Substitutions in an antibody Fv directed at a cyclophilin-like protein

The target is a cyclophilin-like domain-containing protein from Fulvivirga.

Target sequence: MNTDMLTSQIKIIVGSQVFEATLYDNPTSLSLIEQMPFTVELEDYAGKEKIFHPIETLSKTGAPKGADPKVGDIMCYGPWGNIAIFYKNVGYASGLIPMGQMNDIDGFVKALASNSSATFKEDK

Starting Fv, with heavy (HC) and light (LC) chains each numbered sequentially: VH: QVQLQESGPGLVAPSQSLSITCTVSGFSLSSSAINWVRQPPGKGLEWLGMILPGGITFYNSALKSRLSISKDNSKSQVFLKMNSLHTDDTARYYCARSSRTGLDYWGQGTTVTVSS VL: DIVLTQSPASLSASVGETVTITCRASGNIDDMLAWYQQKQGKSPQLLVYYADTLEDGVPSRFSGSGSGTQYSLKINSLQPDDFGSYYCQHSYTSEPTFGGGTKLEIK

Here is the predicted structure of the unmutated complex.
């Protein structure tokens, strides 16, 4: 996101647990919101990220060259088309597109250890 | 120690299918992506495809009608299948682990010769 | 999709010389370019990623540079161990193709 205009609130549901995230007002995040609600299986990547592929490809319009993800960040990796939710720092990576940030990342990762399925929905 | 090792048939007849197995150790296939790359004798590297931790695959668009990549996480094995072989498919075939930075660990490669 | 054109296809140089190899992309790849070295009879090895970042253990006489569509690998003070083939590869899309390669022969 290259502006501080608007954000969207979403819920991410793992079993009976509800987690909140804020998505930025950029084309990549908006293209994910348009697909909500959806349920996906999350996989671990490199012991640092929980990843999934959205049902439809996301917009890359206006995306930066890359980003340096911090714990709790939600990003799209453009080359593979996946979304990554970071639970450890990984350093700068080209191709990452910031989308938002999750509250309580530690609780989210713990919940996924029992149930790898999550439902994403807009918090209207 | 991260290691990858390819095992293939050596000699295969034209029009038949090629199957190569990549056996990995020192890391988990459930958390890593694996690529296939080939190199014809005296020529350069050609990317064939990859399989992501969750099983999603991407293929070289010129070859994808003939390629299939699959894996068995419990056996630490990745499989490459190529159908309808031509003599031009003669090459050394590599598997390699990828990260967002590049192909950081490679197998030694296995040579496949397609000849009658 | 993205085509990488390497030049030169081959070159010879003496120990101690400096050489530069180029990789031109058919479209913008946002510095998502890696360089590999392949010694005769061996597997390729990653040297540089993100256009200019050295892989751990790679000597500092190697350097990468470039942006957009134009990239270079420079080898200062060539050593006998540097001969072999060099390949660029992009990772900008889900079809990460290689350049055609450059063969470096040391006189």
């Amino acid at each position: 996101m290259n502006t501080d205009m608007l954000t969207s609130q979403i819920k991410i549901i793992v079993g009976s647990q509800v987690f909140e995230a804020t998505l930025y007002d950029n084309p990549t995040s908006l293209s994910l919101i348009e697909q909500m609600p959806f349920t996906v299986e999350l996989e671990d990547y490199a012991g640092k990220e929980k990843i999934f592929h959205p049902i439809e490809t996301l917009s890359k319009t206006g995306a930066p060259k890359g980003a340096d993800p911090k714990v709790g960040d939600i990003m799209c990796y453009g080359p593979w088309g996946n979304i990554a939710i970071f639970y450890k720092n990984v350093g700068y990576a080209s191709g990452l597109i910031p989308m938002g940030q999750m509250n309580d990342i530690d609780g989210f990762v713990k919940a996924l250890a029992s149930n790898s399925s999550a439902t994403f929905k807009e918090d209207k | 120690q991260v290691q990858l090792q390819e095992s293939g048939p050596g000699l295969v007849a034209p029009s038949q299918s090629l199957s190569i197995t990549c056996t990995v150790s020192g890391f988990s296939l459930s958390s890593s992506a694996i690529n296939w790359v080939r190199q014809p004798p005296g020529k350069g590297l050609e990317w064939l495809g990859m399989i992501l931790p969750g099983g999603i695959t991407f293929y070289n668009s010129a070859l994808k009608s003939r390629l299939s990549i699959s894996k068995d996480n419990s056996k630490s094995q990745v499989f490459l299948k190529m159908n309808s072989l031509h003599t031009d498919d003669t090459a050394r075939y590599y598997c390699a682990r990828s990260s967002r930075t590049g192909l950081d660990y490679w197998g030694q490669g296995t040579t496949v010769t397609v000849s009658s | 999709d993205i085509v990488l054109t390497q030049s030169p296809a081959s070159l010879s140089a003496s120990v101690g010389e400096t050489v530069t190899i180029t990789c031109r992309a058919s479209g913008n790849i946002d510095d998502m370019l890696a360089w590999y070295q392949q010694k005769q009879g061996k597997s390729p090895q990653l040297l540089v990623y993100y256009a200019d970042t050295l892989e751990d253990g790679v000597p500092s006489r190697f350097s990468g540079s470039g942006s957009g569509t134009q990239y270079s690998l420079k080898i200062n003070s060539l050593q006998p161990d540097d001969f072999g083939s060099y390949y660029c590869q992009h990772s900008y899309t889900s079809e990460p193709t290689f350049g055609g390669g450059t063969k470096l022969e040391i006189k």

Every structure here is predicted, and every outcome is inferred from those predictions, with nothing measured.

The first candidate combines HC S99P/R100Y with LC Y92V, and the modelled interface deteriorates sharply. In the starting design, HC Arg100 forms a salt bridge with target Glu49 and lies against target Tyr77, while HC Ser99 and LC Tyr92 graze target Tyr45 and Pro79, respectively. The candidate cannot be placed reliably on the target. Proline may constrain the HC CDR3 loop, but its effect is inseparable from the other substitutions.

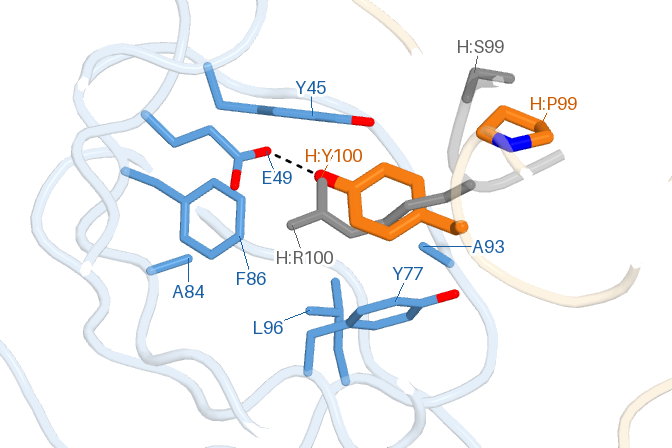
HC S99P/R100Y near target Tyr45, Glu49 and Tyr77, with old side chains in gray, new ones in orange and target residues in blue. Dashes in these pictures mark polar contacts in a single prediction; the description keeps to bonds found in a majority of the models.

Pairing HC R100Y with LC D30K also causes a large deterioration. LC Asp30 originally rests against target Lys65, so a lysine here might be repelled by the like charge. No dependable pose emerges to support that inference or to divide the loss between the substitutions.

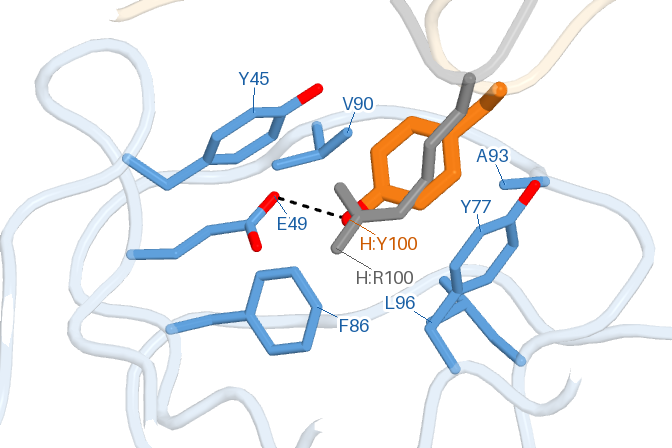
HC R100Y beside target Tyr45, Glu49 and Tyr77.

With HC F58Q/R100M, the modelled interface again deteriorates greatly. Glutamine removes the aromatic ring that meets target Trp80, and methionine offers target Glu49 neither a charge nor a hydrogen-bond donor. Either loss could matter, but the candidate's position is too uncertain to show new contacts.

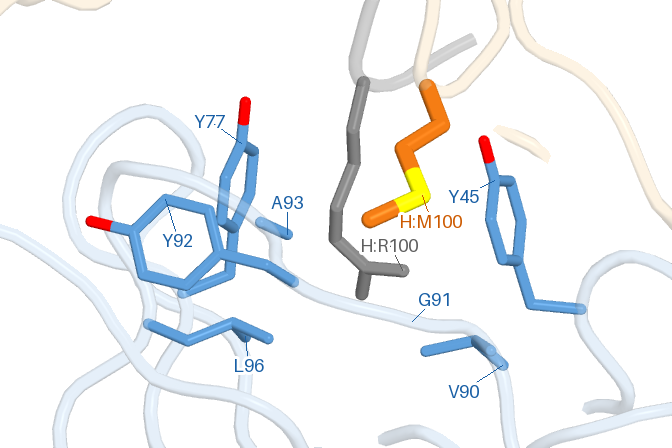
HC R100M, laid onto the earlier design's pose, near target Tyr45, Tyr77 and Leu96.

HC P53I alone brings a severe deterioration. The original proline, in CDR2, sits against target Tyr45, whereas the isoleucine variant finds no convincing placement. Since both side chains are nonpolar, the compact shape or backbone restraint of proline is probably what counts.

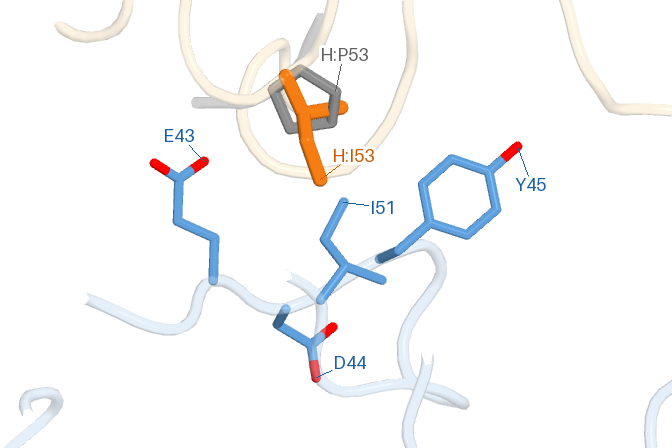
HC P53I among target Glu43, Tyr45 and Ile51.

Under HC S31I/P53Y, the modelled interface deteriorates markedly. HC Ser31 normally makes a main-chain hydrogen bond to the backbone of target Ala46, and the unreliable pose leaves the fate of that bond unknown. Losing HC Pro53 may suffice to explain the result, so little can be concluded about HC Ile31.

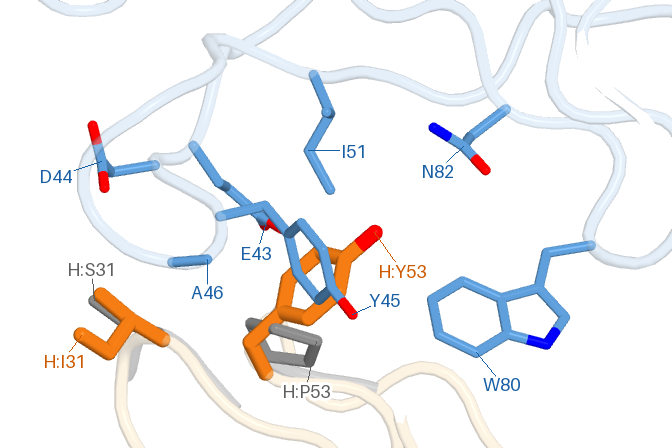
HC S31I/P53Y with target Asp44, Tyr45, Ala46 and Ile51.

The single substitution HC L52F produces a steep deterioration. Leucine lies against target Trp80, and with phenylalanine no trustworthy complex is predicted. An aromatic ring can be a good partner for tryptophan, but this site may lack room for a larger, flatter group. The starting design remains the running best.

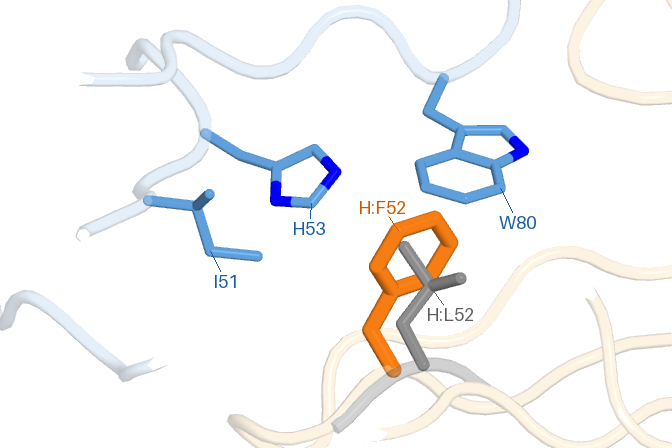
HC L52F near target Ile51, His53 and Trp80.

With LC Y50D, the modelled interface improves. The CDR2 tyrosine rests on target Ala93 and Ser94, whereas aspartate hydrogen-bonds to that serine. Elsewhere, HC Ser31 gains contact with target Asp44, HC Pro53 with target Ile51, and HC Arg100 with target Tyr45. The shorter, polar side chain may let the whole Fv settle differently. This candidate becomes the running best.

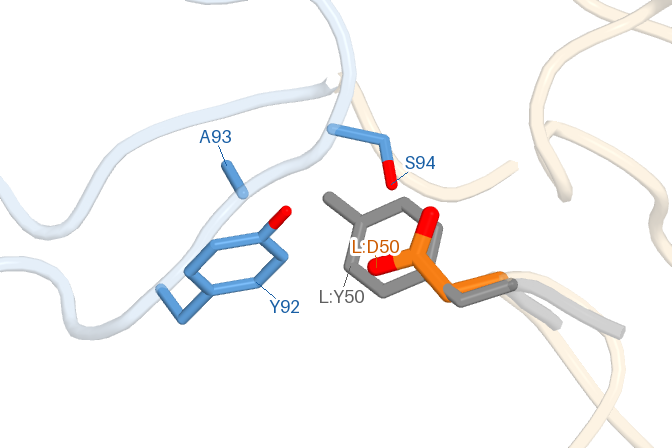
LC Y50D beside target Tyr92, Ala93 and Ser94.

Adding HC F58Y and LC S94A makes the modelled interface deteriorate substantially. HC Tyr58 exchanges packing against target Trp80 for a hydrogen bond to its backbone, and LC Ala94 keeps the main-chain bond to target Pro79. The recently gained contacts with target Asp44, Tyr45 and Ile51 disappear, suggesting that the new bond comes with a poorer overall fit. Neither substitution is isolated, and neither is kept.

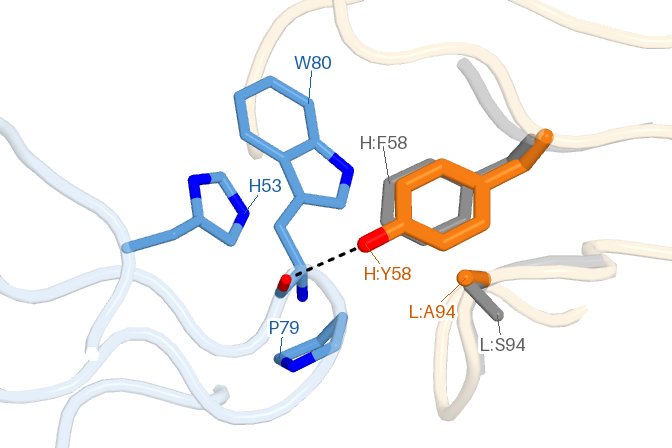
HC F58Y and LC S94A with target His53, Pro79 and Trp80.

LC M32L leads to a large deterioration. The CDR1 methionine reaches target Tyr77, Pro79, Ser94 and Gly95, but the shorter, branched leucine retains only Ser94 and Gly95. Although LC Tyr92 gains a backbone hydrogen bond to target Lys60, HC Ser31 loses its hold on target Asp44 and Ala46, and HC Met50 leaves target Trp80. These losses on the other chain suggest a shift of the Fv, and the running best is unchanged.

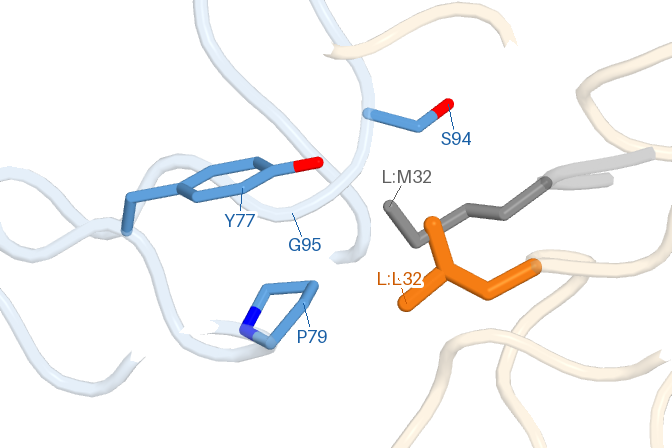
LC M32L near target Tyr77, Pro79, Ser94 and Gly95.

When HC A33V accompanies LC M32L, the modelled interface improves. Leucine has the same reduced reach as before, but HC Val33 adds target Tyr45 to the Trp80 contact that alanine makes. HC Pro53 also gains target Glu43, while HC Met50 and Phe58 lose their packing against target Trp80. Valine is the only difference from the preceding candidate, so it accounts for the recovery, plausibly by filling space between the target's aromatic rings. Whether leucine helps in this setting is unknown. Both substitutions enter the running best.

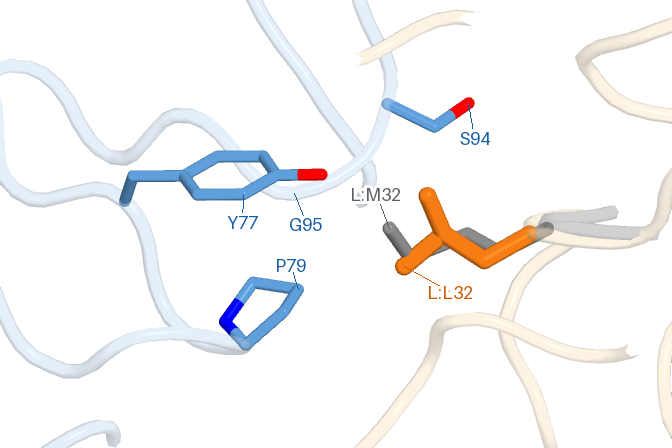
LC M32L in the paired candidate, with target Tyr77, Pro79, Ser94 and Gly95.

The next candidate carries HC F58V/S99F and LC D31E, and its modelled interface deteriorates. HC Val58 gives up a marginal contact with target Trp80, HC Phe99 only brushes target Tyr45 as serine does, and LC Glu31 preserves the salt bridge to target Lys65. HC Met50 and Ser98 gain contact with target Trp80, and HC Arg100 bonds to the backbone of target Tyr92. The main-chain bond between LC Ser94 and target Pro79 is lost, however, which may outweigh these gains. The candidate is set aside.

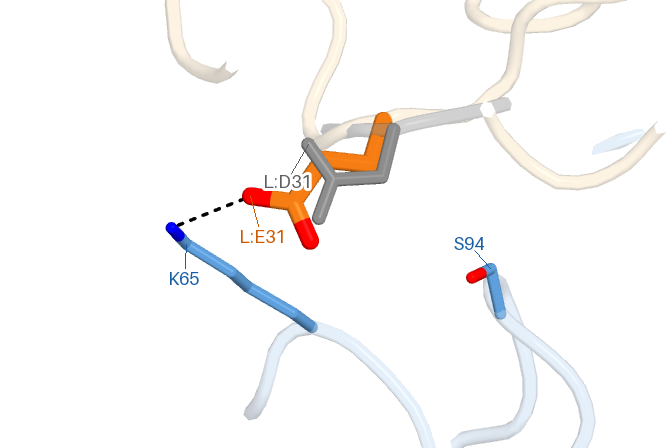
LC D31E with target Lys65 and Ser94.

Deterioration also follows HC P53F. Proline contacts target Glu43 and Ile51, whereas phenylalanine spreads across target Ile51, His53, Trp80 and Asn82. Meanwhile, HC Ser31 loses its hydrogen bond to target Asp44 and its packing against target Asp44 and Tyr45. The larger ring seems to gain its contacts at the expense of the neighbouring loop, and proline is retained.

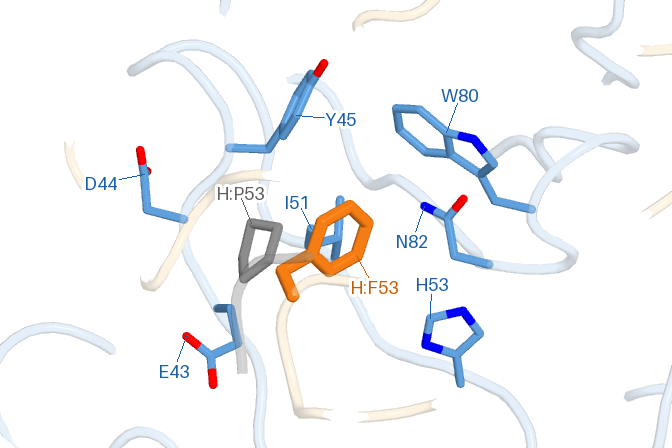
HC P53F among target Ile51, His53, Trp80 and Asn82.

For HC L52N/I56V with LC T93G, the modelled interface deteriorates severely. In the running best, HC Leu52 meets target Trp80, HC Ile56 meets target His53, and LC Thr93 skims target Pro79. The candidate has no reliable pose. Reduced nonpolar contact from HC CDR2 is a plausible cause, although glycine could also loosen LC CDR3.

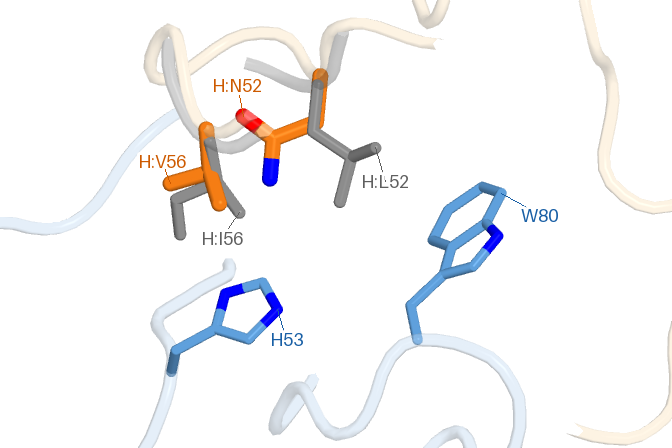
HC L52N/I56V, laid onto the earlier design's pose, beside target His53 and Trp80.

LC S91Y leaves the modelled interface essentially unchanged. Serine grazes target Pro79, and tyrosine, despite its size, makes only glancing contact with target Tyr77 and Pro79. A new hydrogen bond from HC Ser31 to the backbone of target Asp44 brings no evident benefit, and the substitution is not carried forward.

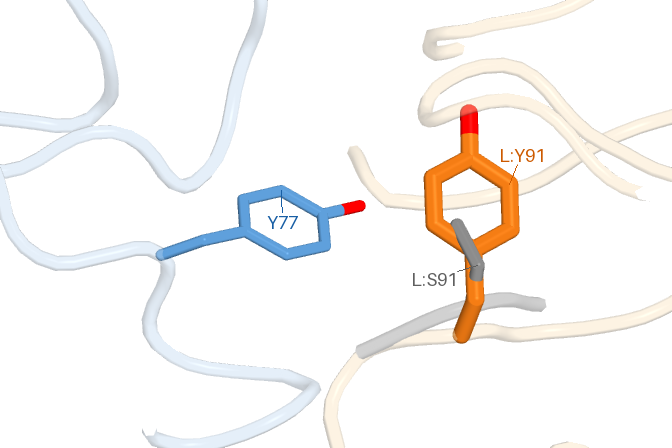
LC S91Y near target Tyr77.

With HC S31G/R100Y and the reversion LC D50Y, the modelled interface improves. HC Tyr100 replaces the salt bridge to target Glu49 with a hydrogen bond, keeps contact with target Tyr77, Ala93 and Leu96, and adds packing against target Tyr45 and Glu49. HC Gly31 sheds serine's contacts with target Asp44 and Tyr45 but keeps the backbone bond to target Ala46. LC Asp50 by now only rests against target Ser94, whereas the restored tyrosine covers target Tyr92, Ala93 and Ser94. No substitution can take sole credit, and all are kept. The earlier candidates containing HC R100Y fare much worse, so its value may depend on the residues accompanying it.

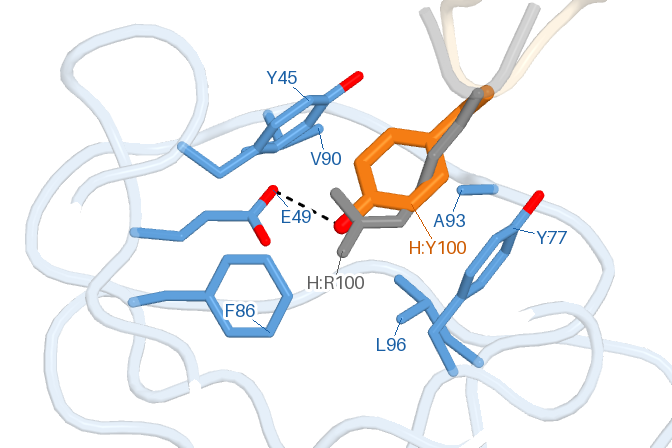
HC R100Y among target Tyr45, Glu49, Tyr77, Ala93 and Leu96.

This last candidate is the best overall, with a confidently predicted interface that is greatly improved over the start. Its net substitutions are HC S31G/A33V/R100Y and LC M32L.

Final Fv: VH: QVQLQESGPGLVAPSQSLSITCTVSGFSLSGSVINWVRQPPGKGLEWLGMILPGGITFYNSALKSRLSISKDNSKSQVFLKMNSLHTDDTARYYCARSSYTGLDYWGQGTTVTVSS VL: DIVLTQSPASLSASVGETVTITCRASGNIDDLLAWYQQKQGKSPQLLVYYADTLEDGVPSRFSGSGSGTQYSLKINSLQPDDFGSYYCQHSYTSEPTFGGGTKLEIK

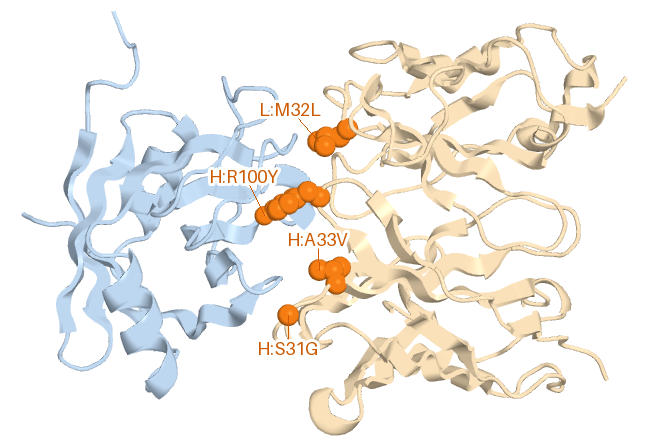
The final complex, with the target in pale blue, the binder in pale orange and side chains that differ from the start as orange spheres.

Against this target, the predictions favor modestly sized nonpolar side chains around target Tyr45, Ile51, His53 and Trp80. HC Val33, Leu52 and Pro53 have the most direct support, with HC Met50 and Ile56 completing the patch. At HC position 100, they favor a side chain that can both lie against target Tyr77 and bond to target Glu49, as arginine does initially and tyrosine does in the final combination. The interface also uses an acidic LC residue 31 facing target Lys65, and backbone bonds from HC residue 31 to target Ala46 and from LC Ser94 to target Pro79. The target loop around Ser94 accepts aspartate or tyrosine at LC position 50, depending on context. The predictions disfavor replacing HC Pro53 with larger residues, placing phenylalanine at HC position 52, and introducing LC Leu32 without HC Val33. Every candidate that alters HC Phe58 also deteriorates, though none changes it alone.